Substitutions in a minibinder against a Micromonospora DUF4352 protein

The target is a DUF4352 domain-containing protein from Micromonospora.

Target sequence: MPVLEGPAAEGASWPDGLTAKLVAVEQVPNAWGVDVPKSRAIVRLTLEVRNGTQDVLPLMPGNGEMDLMYGPNREDAELEAGYDWPDGEKQKLLQADAGNRIPVGGSGRLVESSSVPVSALGDLTVEVELPATDGERLPFTLTDVEALLKQVR

Starting binder sequence: MFVLLDIFLFEDGERPKLNSGAGVDYSGYYVVRIKVKDEEELLEVVKRVLAAFGFSDVELLEKLEYRRRTGRRIIKYLFRLPDGKYILVKARF

The two are predicted to dock like this:
């Protein structure tokens, strides 16, 4: 199976002109006491997607995904929301703008959080899957993601 | 087991598609993490979450289940509210 892969610093590109780049990789504190062990670090990813294709891209969080992986075996990170129902109310997102779609020549952003072992922060990989207007788009694997990692105080 | 839920509210009356890249604009978006005993419990806990958010008496219209290349399991539910609006819930394991 063909694999698209390259360093995160160079971003992802597809033959139809779609591109994507991690514009932030942030280790964020677990300041609110959600159920994340101290042996794990919370990593927040911000992906900027630029639509250089010839069609409107129907990108909403449910149609595009990032998978953070760690270590040489590329194990899956644990997904994080910042709070657990029913105890948390710290994060509600109401989205009422046109960011669900990216017009030709436009851009949009996806943000996702997950956790990895603290010991694994030096070996991070992100697989990006984005929709296509016809057929299927091959996922792009971003390597060396740890080179972009910043700690947020 | 923990499950991350993305909950999308669609107020403009257009039915969202679960398996298509042709999206419909959502008017509300919530992210929560839940804990379920197993998959059989998932739908019931999802309905309780929706009710807690003010979305009671939902009708399940569609379910889509797949795995990403990484192996991560995804379940999507499409619900209809009594007033004809739609809710899409994406569950990620």
């Amino acid at each position: 199976m063909p694999v698209l892969e390259g360093p995160a610093a160079e971003g992802a590109s597809w033959p139809d002109g779609l591109t994507a780049k991690l514009v932030a990789v942030e280790q964020v504190p677990n300041a609110w006491g959600v159920d994340v062990p101290k042996s794990r670090a919370i990593v927040r990813l911000t992906l900027e997607v630029r639509n250089g294709t010839q069609d409107v891209l129907p990108l909403m969080p449910g149609n595009g995904e990032m998978d953070l992986m760690y270590g040489p075996n590329r194990e899956d990170a644990e997904l994080e929301a910042g709070y657990d129902w029913p105890d948390g109310e710290k994060q509600k997102l109401l989205q009422a703008d046109a960011g669900n779609r990216i017009p030709v020549g436009g851009s949009g952003r996806l943000v996702e959080s997950s956790s990895v072992p603290v010991s694994a922060l030096g070996d991070l990989t992100v697989e990006v899957e984005l929709p296509a207007t016809d057929g299927e788009r091959l996922p792009f694997t971003l390597t060396d993601v740890e080179a972009l990692l910043k700690q947020v105080r | 087991m923990f499950v991350l839920l993305d909950i999308f509210l669609f107020e403009d009356g257009e039915r969202p598609k679960l398996n298509s890249g042709a999206g419909v604009d959502y008017s509300g978006y919530y992210v929560v993490r839940i804990k379920v005993k197993d998959e059989e419990e998932l739908l019931e806990v999802v309905k309780r979450v929706l009710a807690a958010f003010g979305f009671s008496d939902v009708e399940l219209l569609e379910k889509l289940e797949y795995r990403r290349r990484t192996g991560r399991r995804i379940i999507k539910y499409l619900f209809r509210l009594p007033d004809g609006k739609y809710i899409l819930v994406k569950a990620r394991f």

All structures and outcomes here are predictions from computer models, and none was checked by experiment.

The R48K variant was predicted to keep the affinity of the parent sequence, meaning the best design so far, here the starting binder. Arg48, in the binder's first helix, only grazed target Trp85, and lysine found no lasting contact. Exchanging positive side chains at the edge of the interface apparently mattered little, and the substitution was not kept.

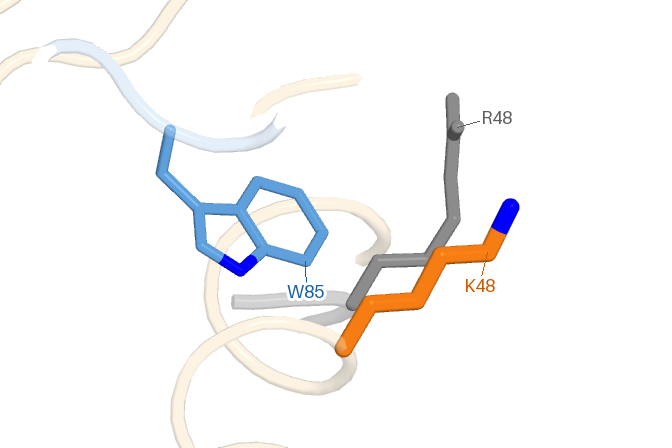
R48K beside target Trp85, with the old side chain in gray, the new one in orange and target residues in blue. In every panel, a dashed line is a polar contact in that particular model; the description keeps to bonds found in a majority of the models.

Applied to the starting binder, Y30F was predicted to be neutral for binding. Tyr30, on the binder's second strand, rested against target Leu94, whereas phenylalanine just brushed Leu93. The hydroxyl seemed dispensable beside these leucines, but removing it brought no clear benefit, so the parent sequence stayed.

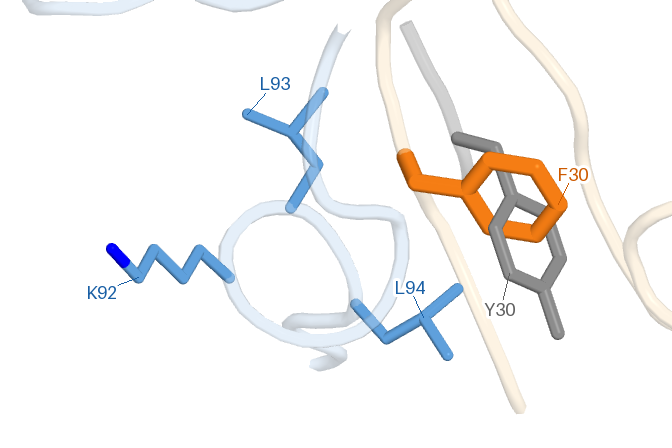
Y30F with target Lys92, Leu93 and Leu94.

After R68K+K76E, modelled binding remained comparable. Arg68, on the binder's third strand, formed salt bridges with target Glu65, Asp67 and Glu129. Lysine retained those to Asp67 and Glu129 and hydrogen-bonded to the backbone of target Gly64. On the fourth strand, binder Lys76 had lightly touched target Gly62 and Asn63, while glutamate made no persistent contact. Neither substitution was adopted at this point.

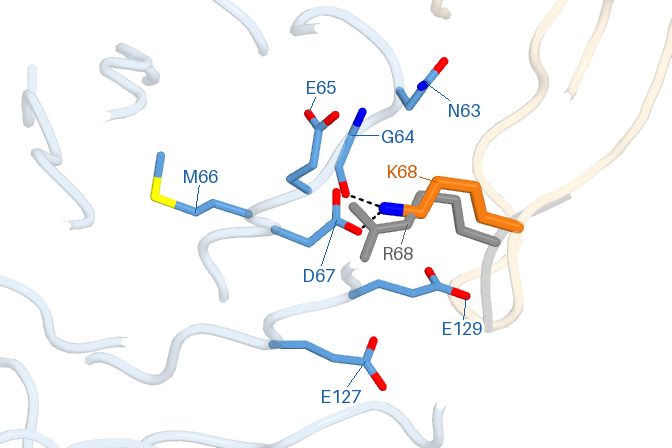
R68K from R68K+K76E, with target Gly64, Glu65, Asp67 and Glu129.

With R68K alone, the models suggested a tighter binder than the parent sequence. Lys68 preserved the salt bridges to target Glu65, Asp67 and Glu129, while arginine's packing against the two glutamates disappeared. Both side chains suit an acidic cluster, and the contacts do not explain the preference for lysine. The comparison suggests that K76E had cancelled the benefit, perhaps by adding negative charge near an acidic surface. R68K was carried forward.

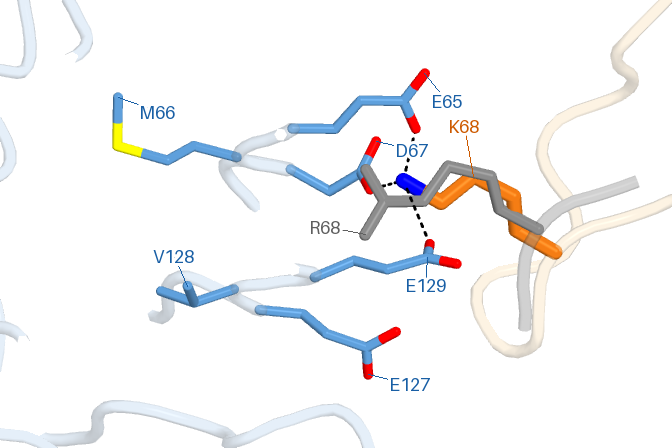
R68K with target Glu65, Asp67, Glu127 and Glu129.

V31L+R33E was predicted to be strongly affinity-lowering. Both positions lie on the binder's second strand. Val31 had only skimmed target Ala81 and Leu94, but Arg33 formed salt bridges with target Glu78, Glu80 and Asp84 and hydrogen bonds to the backbones of Leu79 and Trp85. The variant could not be placed reliably on the target. Repulsion between the new glutamate and those carboxylates is a plausible cause, although the leucine may have contributed.

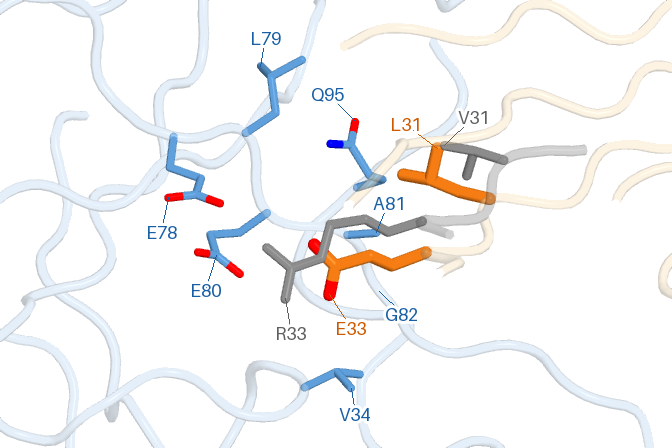
V31L+R33E with target Glu78, Leu79, Glu80 and Ala81.

The T70K variant was expected to lose affinity. Thr70, in the loop after the binder's third strand, nestled against target Asp67, Met69 and Glu127, and lysine held no stable contact there. Nearby acids might seem to invite a positive charge, but this spot probably suited a compact side chain better. Thr70 was retained.

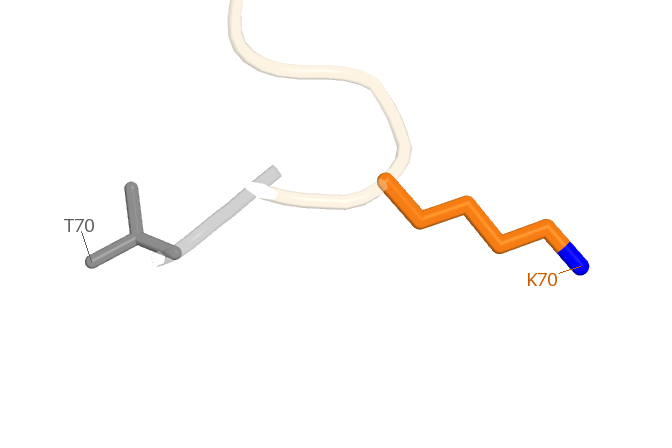
T70K with the old binder laid onto the new pose, where no target residue is close enough to be drawn.

G21R was predicted to be beneficial for binding. Gly21, in the long loop between the binder's first two strands, lay loosely beside target Pro58, Asn63, Pro131 and Ala132. Arginine reached target Glu129 and formed a salt bridge, so the gain plausibly came from placing more positive charge by the acidic cluster. G21R joined R68K in the parent sequence.

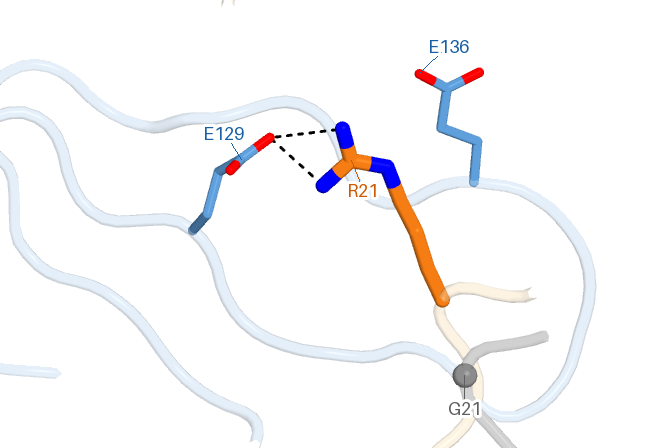
G21R with target Glu129 and Glu136.

Predicted binding improved after Y30F+V31T. In this parent sequence, binder Tyr30 had only slight contact with target Lys92, and Val31 had no consistent partner. Phe30 settled against target Leu93, a good match for a nonpolar ring, and Thr31 grazed target Gln91. Elsewhere, backbone hydrogen bonds appeared from binder Arg21 to target Ala132 and from binder Ser27 to target Ala96, and binder Val45 met target Trp85. Y30F had been neutral in an earlier background and V31T was not tried alone, so the credit belongs to the pair. Both were carried forward.

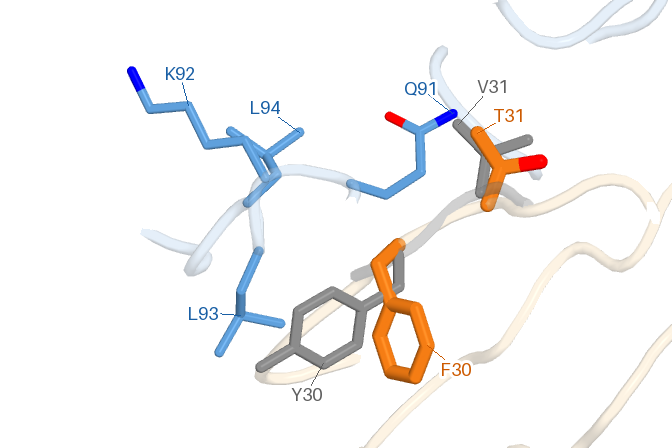
Y30F+V31T with target Gln91, Lys92, Leu93 and Leu94.

S27T+R92S gave a binder modelled as much looser than the parent sequence. On the binder's second strand, Thr27 lost the backbone hydrogen bond that serine had made with target Ala96. On the fifth strand, Arg92 had lain against target Glu65 and Leu79 and formed a salt bridge with Glu112, while the short, neutral serine scarcely reached Leu79. Either loss could have mattered, and the pair was dropped.

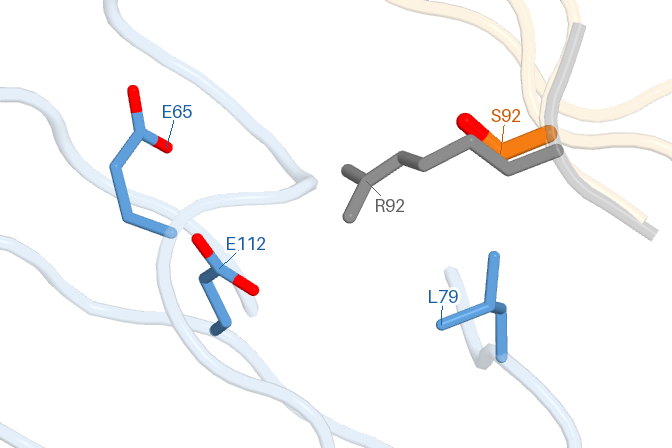
R92S from S27T+R92S, with target Glu65, Leu79 and Glu112.

R33Y came out as affinity-lowering in the predictions. Binder Tyr33 still hydrogen-bonded to the backbone of target Leu79, and it packed against Leu79 and Ala81. However, the salt bridges to target Glu78, Glu80 and Asp84 were gone, as was the backbone bond to Trp85. This single substitution suggests that aromatic packing could not replace positive charge here, and Arg33 stayed.

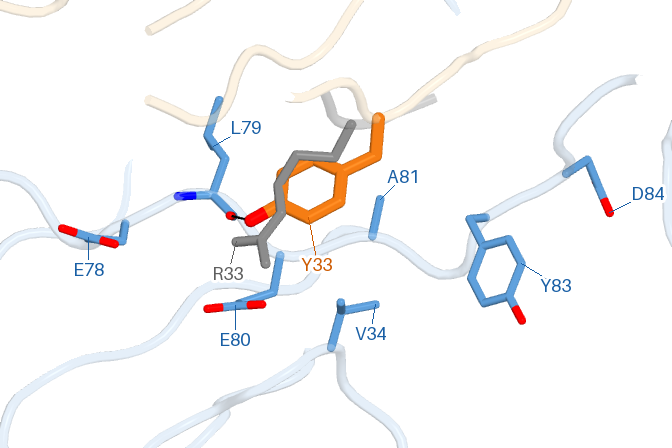
R33Y with target Glu78, Leu79, Glu80, Ala81 and Asp84.

The D25E variant was predicted to lose affinity. Asp25, in the binder's long loop, formed a salt bridge with target Arg101, which glutamate kept while adding some packing. Nearby, though, binder Tyr26 and Ser27 lost their contacts with target Ala96, and binder Arg21 lost its backbone bond to target Ala132. The extra methylene may have nudged the loop out of position. Aspartate was retained.

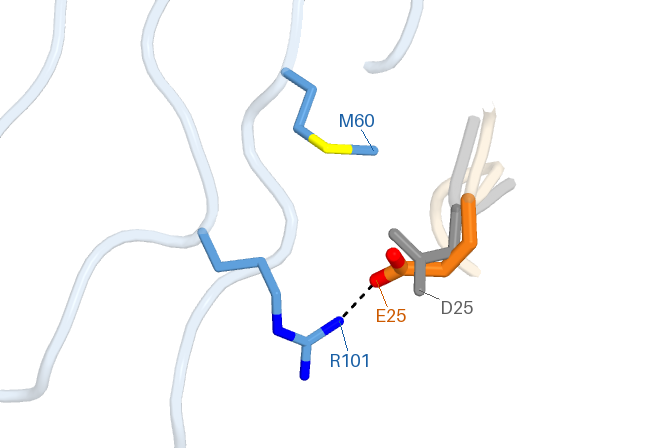
D25E with target Met60 and Arg101.

Applied to the parent sequence, A22L+R33E was predicted to be highly detrimental. Ala22, in the binder's long loop, had made only glancing contact with target Pro58, Pro131 and Ala132, while Arg33 engaged the acidic loop around target Glu80. No trustworthy binding arrangement emerged, so new contacts could not be assigned. R33E was never tested alone, but the same result with two different partners pointed toward the charge reversal.

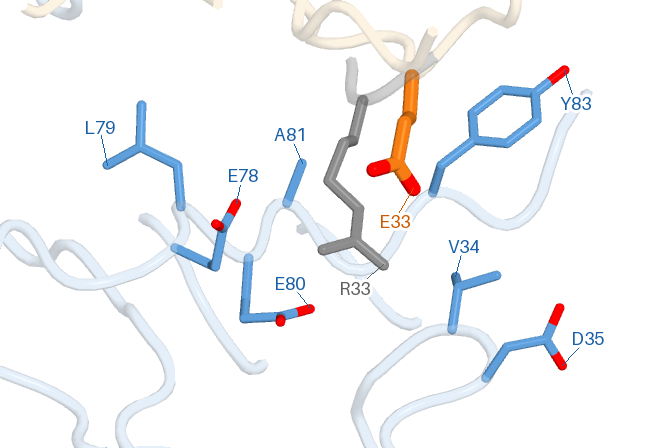
R33E from A22L+R33E, with target Glu78, Leu79 and Glu80.

Modelled binding deteriorated sharply after Y29L+R92K, and the binder shifted on the target. Tyr29, on the binder's second strand, had covered target Pro61, Gly62 and Leu94 and shared a backbone hydrogen bond with Leu94. Leucine kept only the Pro61 contact. Binder Lys92 still touched target Leu79 but lost Glu65 and the salt bridge to Glu112. The broad ring and arginine's reach may both have been useful, though their effects could not be separated. Neither substitution was kept.

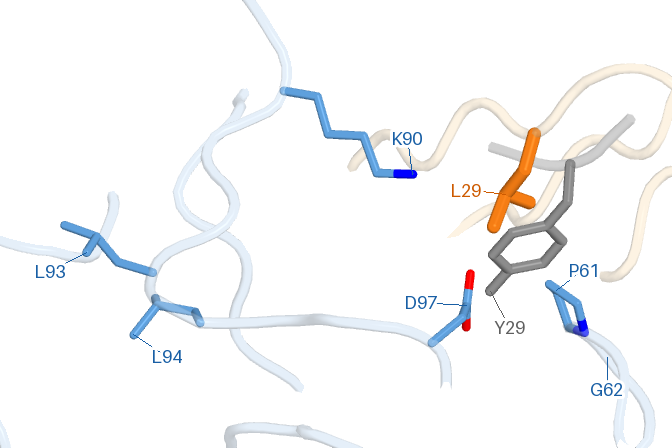
Y29L from Y29L+R92K, with target Pro61, Gly62 and Leu94.

With R69F, the models indicated a far looser binder than the parent sequence. Arg69, in the loop following the binder's third strand, formed a salt bridge with target Glu127, hydrogen-bonded to Thr141 and leaned on Pro139. Phenylalanine packed against target Pro139 and Met1 but could supply neither polar interaction, which probably explains why bulk alone was insufficient. Arg69 stayed.

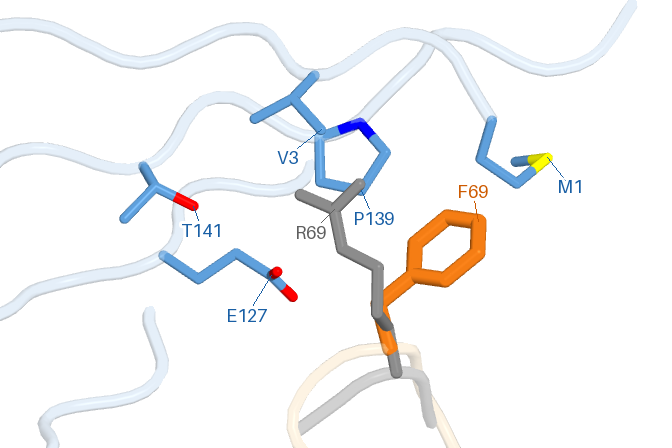
R69F with target Met1, Glu127, Pro139 and Thr141.

R69P was classed as strongly affinity-lowering in the predictions. Binder Pro69 maintained none of arginine's contacts with target Glu127, Pro139 or Thr141, and a new salt bridge from binder Arg92 to target Glu65 did not compensate. Proline also restricts the backbone, but the simplest reading of both replacements at position 69 is that the charged, hydrogen-bonding side chain mattered.

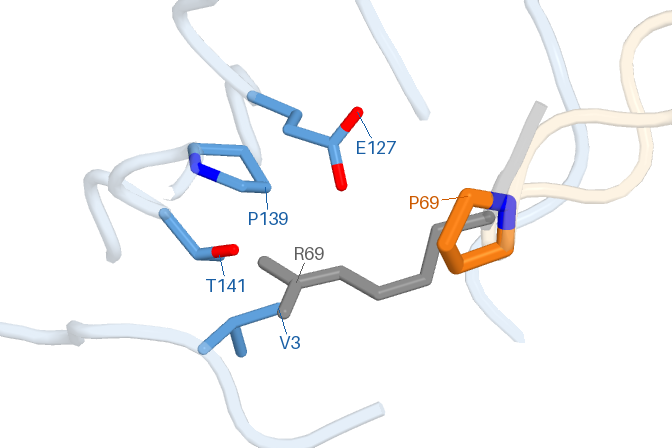
R69P with target Glu127, Pro139 and Thr141.

The F2K+A22M variant was expected to lose affinity. Phe2, on the binder's first strand, lay against target Asp35 and Glu78. Lysine formed a salt bridge with Glu78 and a hydrogen bond to the backbone of Asp35. Binder Met22 packed against target Thr133 in place of alanine's light contacts with Pro58, Pro131 and Ala132. These new contacts looked reasonable and do not account for the result. The pair was discarded.

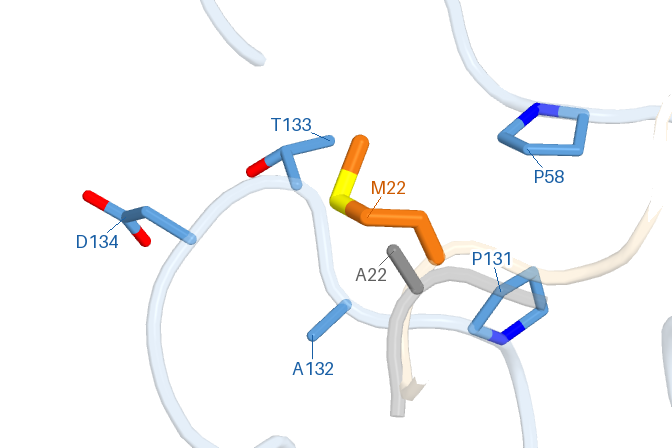
A22M from F2K+A22M, with target Pro58, Pro131, Ala132 and Thr133.

F8D+R72Q was predicted to be very detrimental to binding. Phe8, on the binder's first strand, had rested on target Gly62. Arg72, on the fourth, had formed a salt bridge with target Asp67, packed against Asp76 and Leu79, and hydrogen-bonded to the backbone of Ala77. The variant had no dependable placement. Losing a ring, adding an acid and removing a positive charge could each have hurt against this acidic surface, and the parent sequence stood.

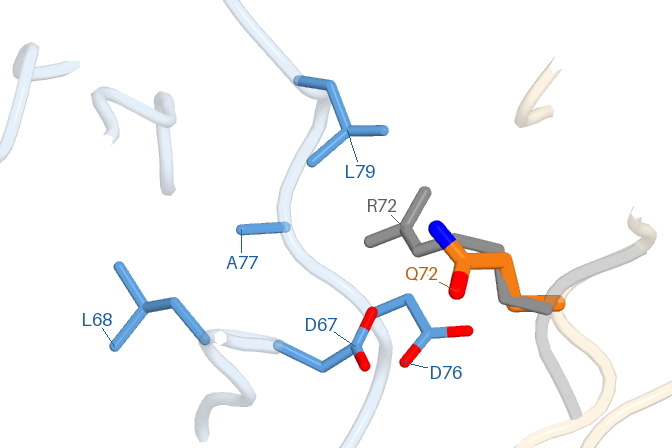
R72Q from F8D+R72Q, laid onto the earlier design's pose, with target Asp67, Asp76, Ala77 and Leu79.

Computed binding deteriorated after R21G+F30Y, which restored two starting residues. Binder Gly21 made the same backbone hydrogen bond to target Ala132 as arginine, so that bond did not require the side chain. Tyr30 lost phenylalanine's packing against target Leu93, and the bond from binder Ser27 to target Ala96 also vanished. The result supported keeping Arg21 and Phe30 together, without showing which mattered more.

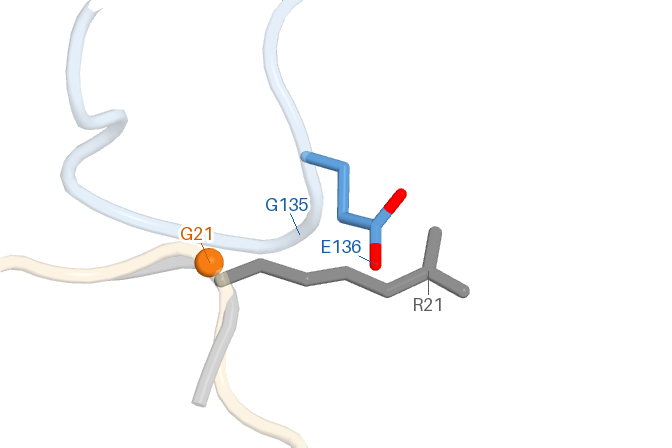
R21G from R21G+F30Y, with target Gly135 and Glu136.

The best design overall was G21R+Y30F+V31T+R68K, predicted to bind far better than the starting binder, with a confidently modelled interface.

Final binder sequence: MFVLLDIFLFEDGERPKLNSRAGVDYSGYFTVRIKVKDEEELLEVVKRVLAAFGFSDVELLEKLEYRKRTGRRIIKYLFRLPDGKYILVKARF

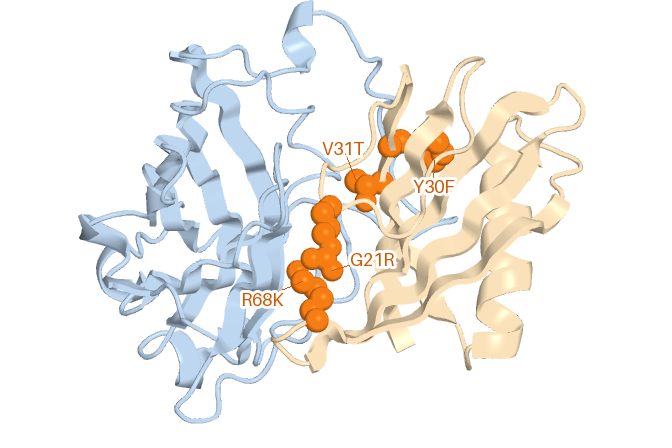
The whole final complex, with the target in pale blue, the binder in pale orange and side chains that differ from the start as orange spheres.

Against this target, the predictions chiefly favored positive side chains placed to meet its acidic patches. Single substitutions supported binder Arg33 facing target Glu78, Glu80 and Asp84, Arg69 facing Glu127, and Lys68 facing Glu65, Asp67 and Glu129. Arginine was also favored at binder position 21, although its salt bridge to target Glu129 did not persist in the final model. Binder Arg72 and Arg92 reached target Asp67 and Glu112, respectively, but were only changed in pairs. The untested binder Lys90 met target Glu65.

Around those charges, the favored design had aromatic side chains at binder positions 8, 29 and 30, the last accompanied by Thr31, against target Pro61, Gly62, Leu93 and Leu94. Nonpolar binder residues Ile34, Val45, Val49 and Ala52 gathered around target Trp85, though they were never varied. Short side chains were preferred at binder Asp25, opposite target Arg101, and at Thr70, against target Asp67, Met69 and Glu127.

The predictions argued against removing the positive charge at binder positions 33 or 69, putting acids opposite the target's carboxylates, or lengthening Asp25 or Thr70. Many variants with weaker predicted binding also lost backbone hydrogen bonds to target Ala96 or Ala132, so those appear worth preserving. An added salt bridge did not by itself ensure a better prediction.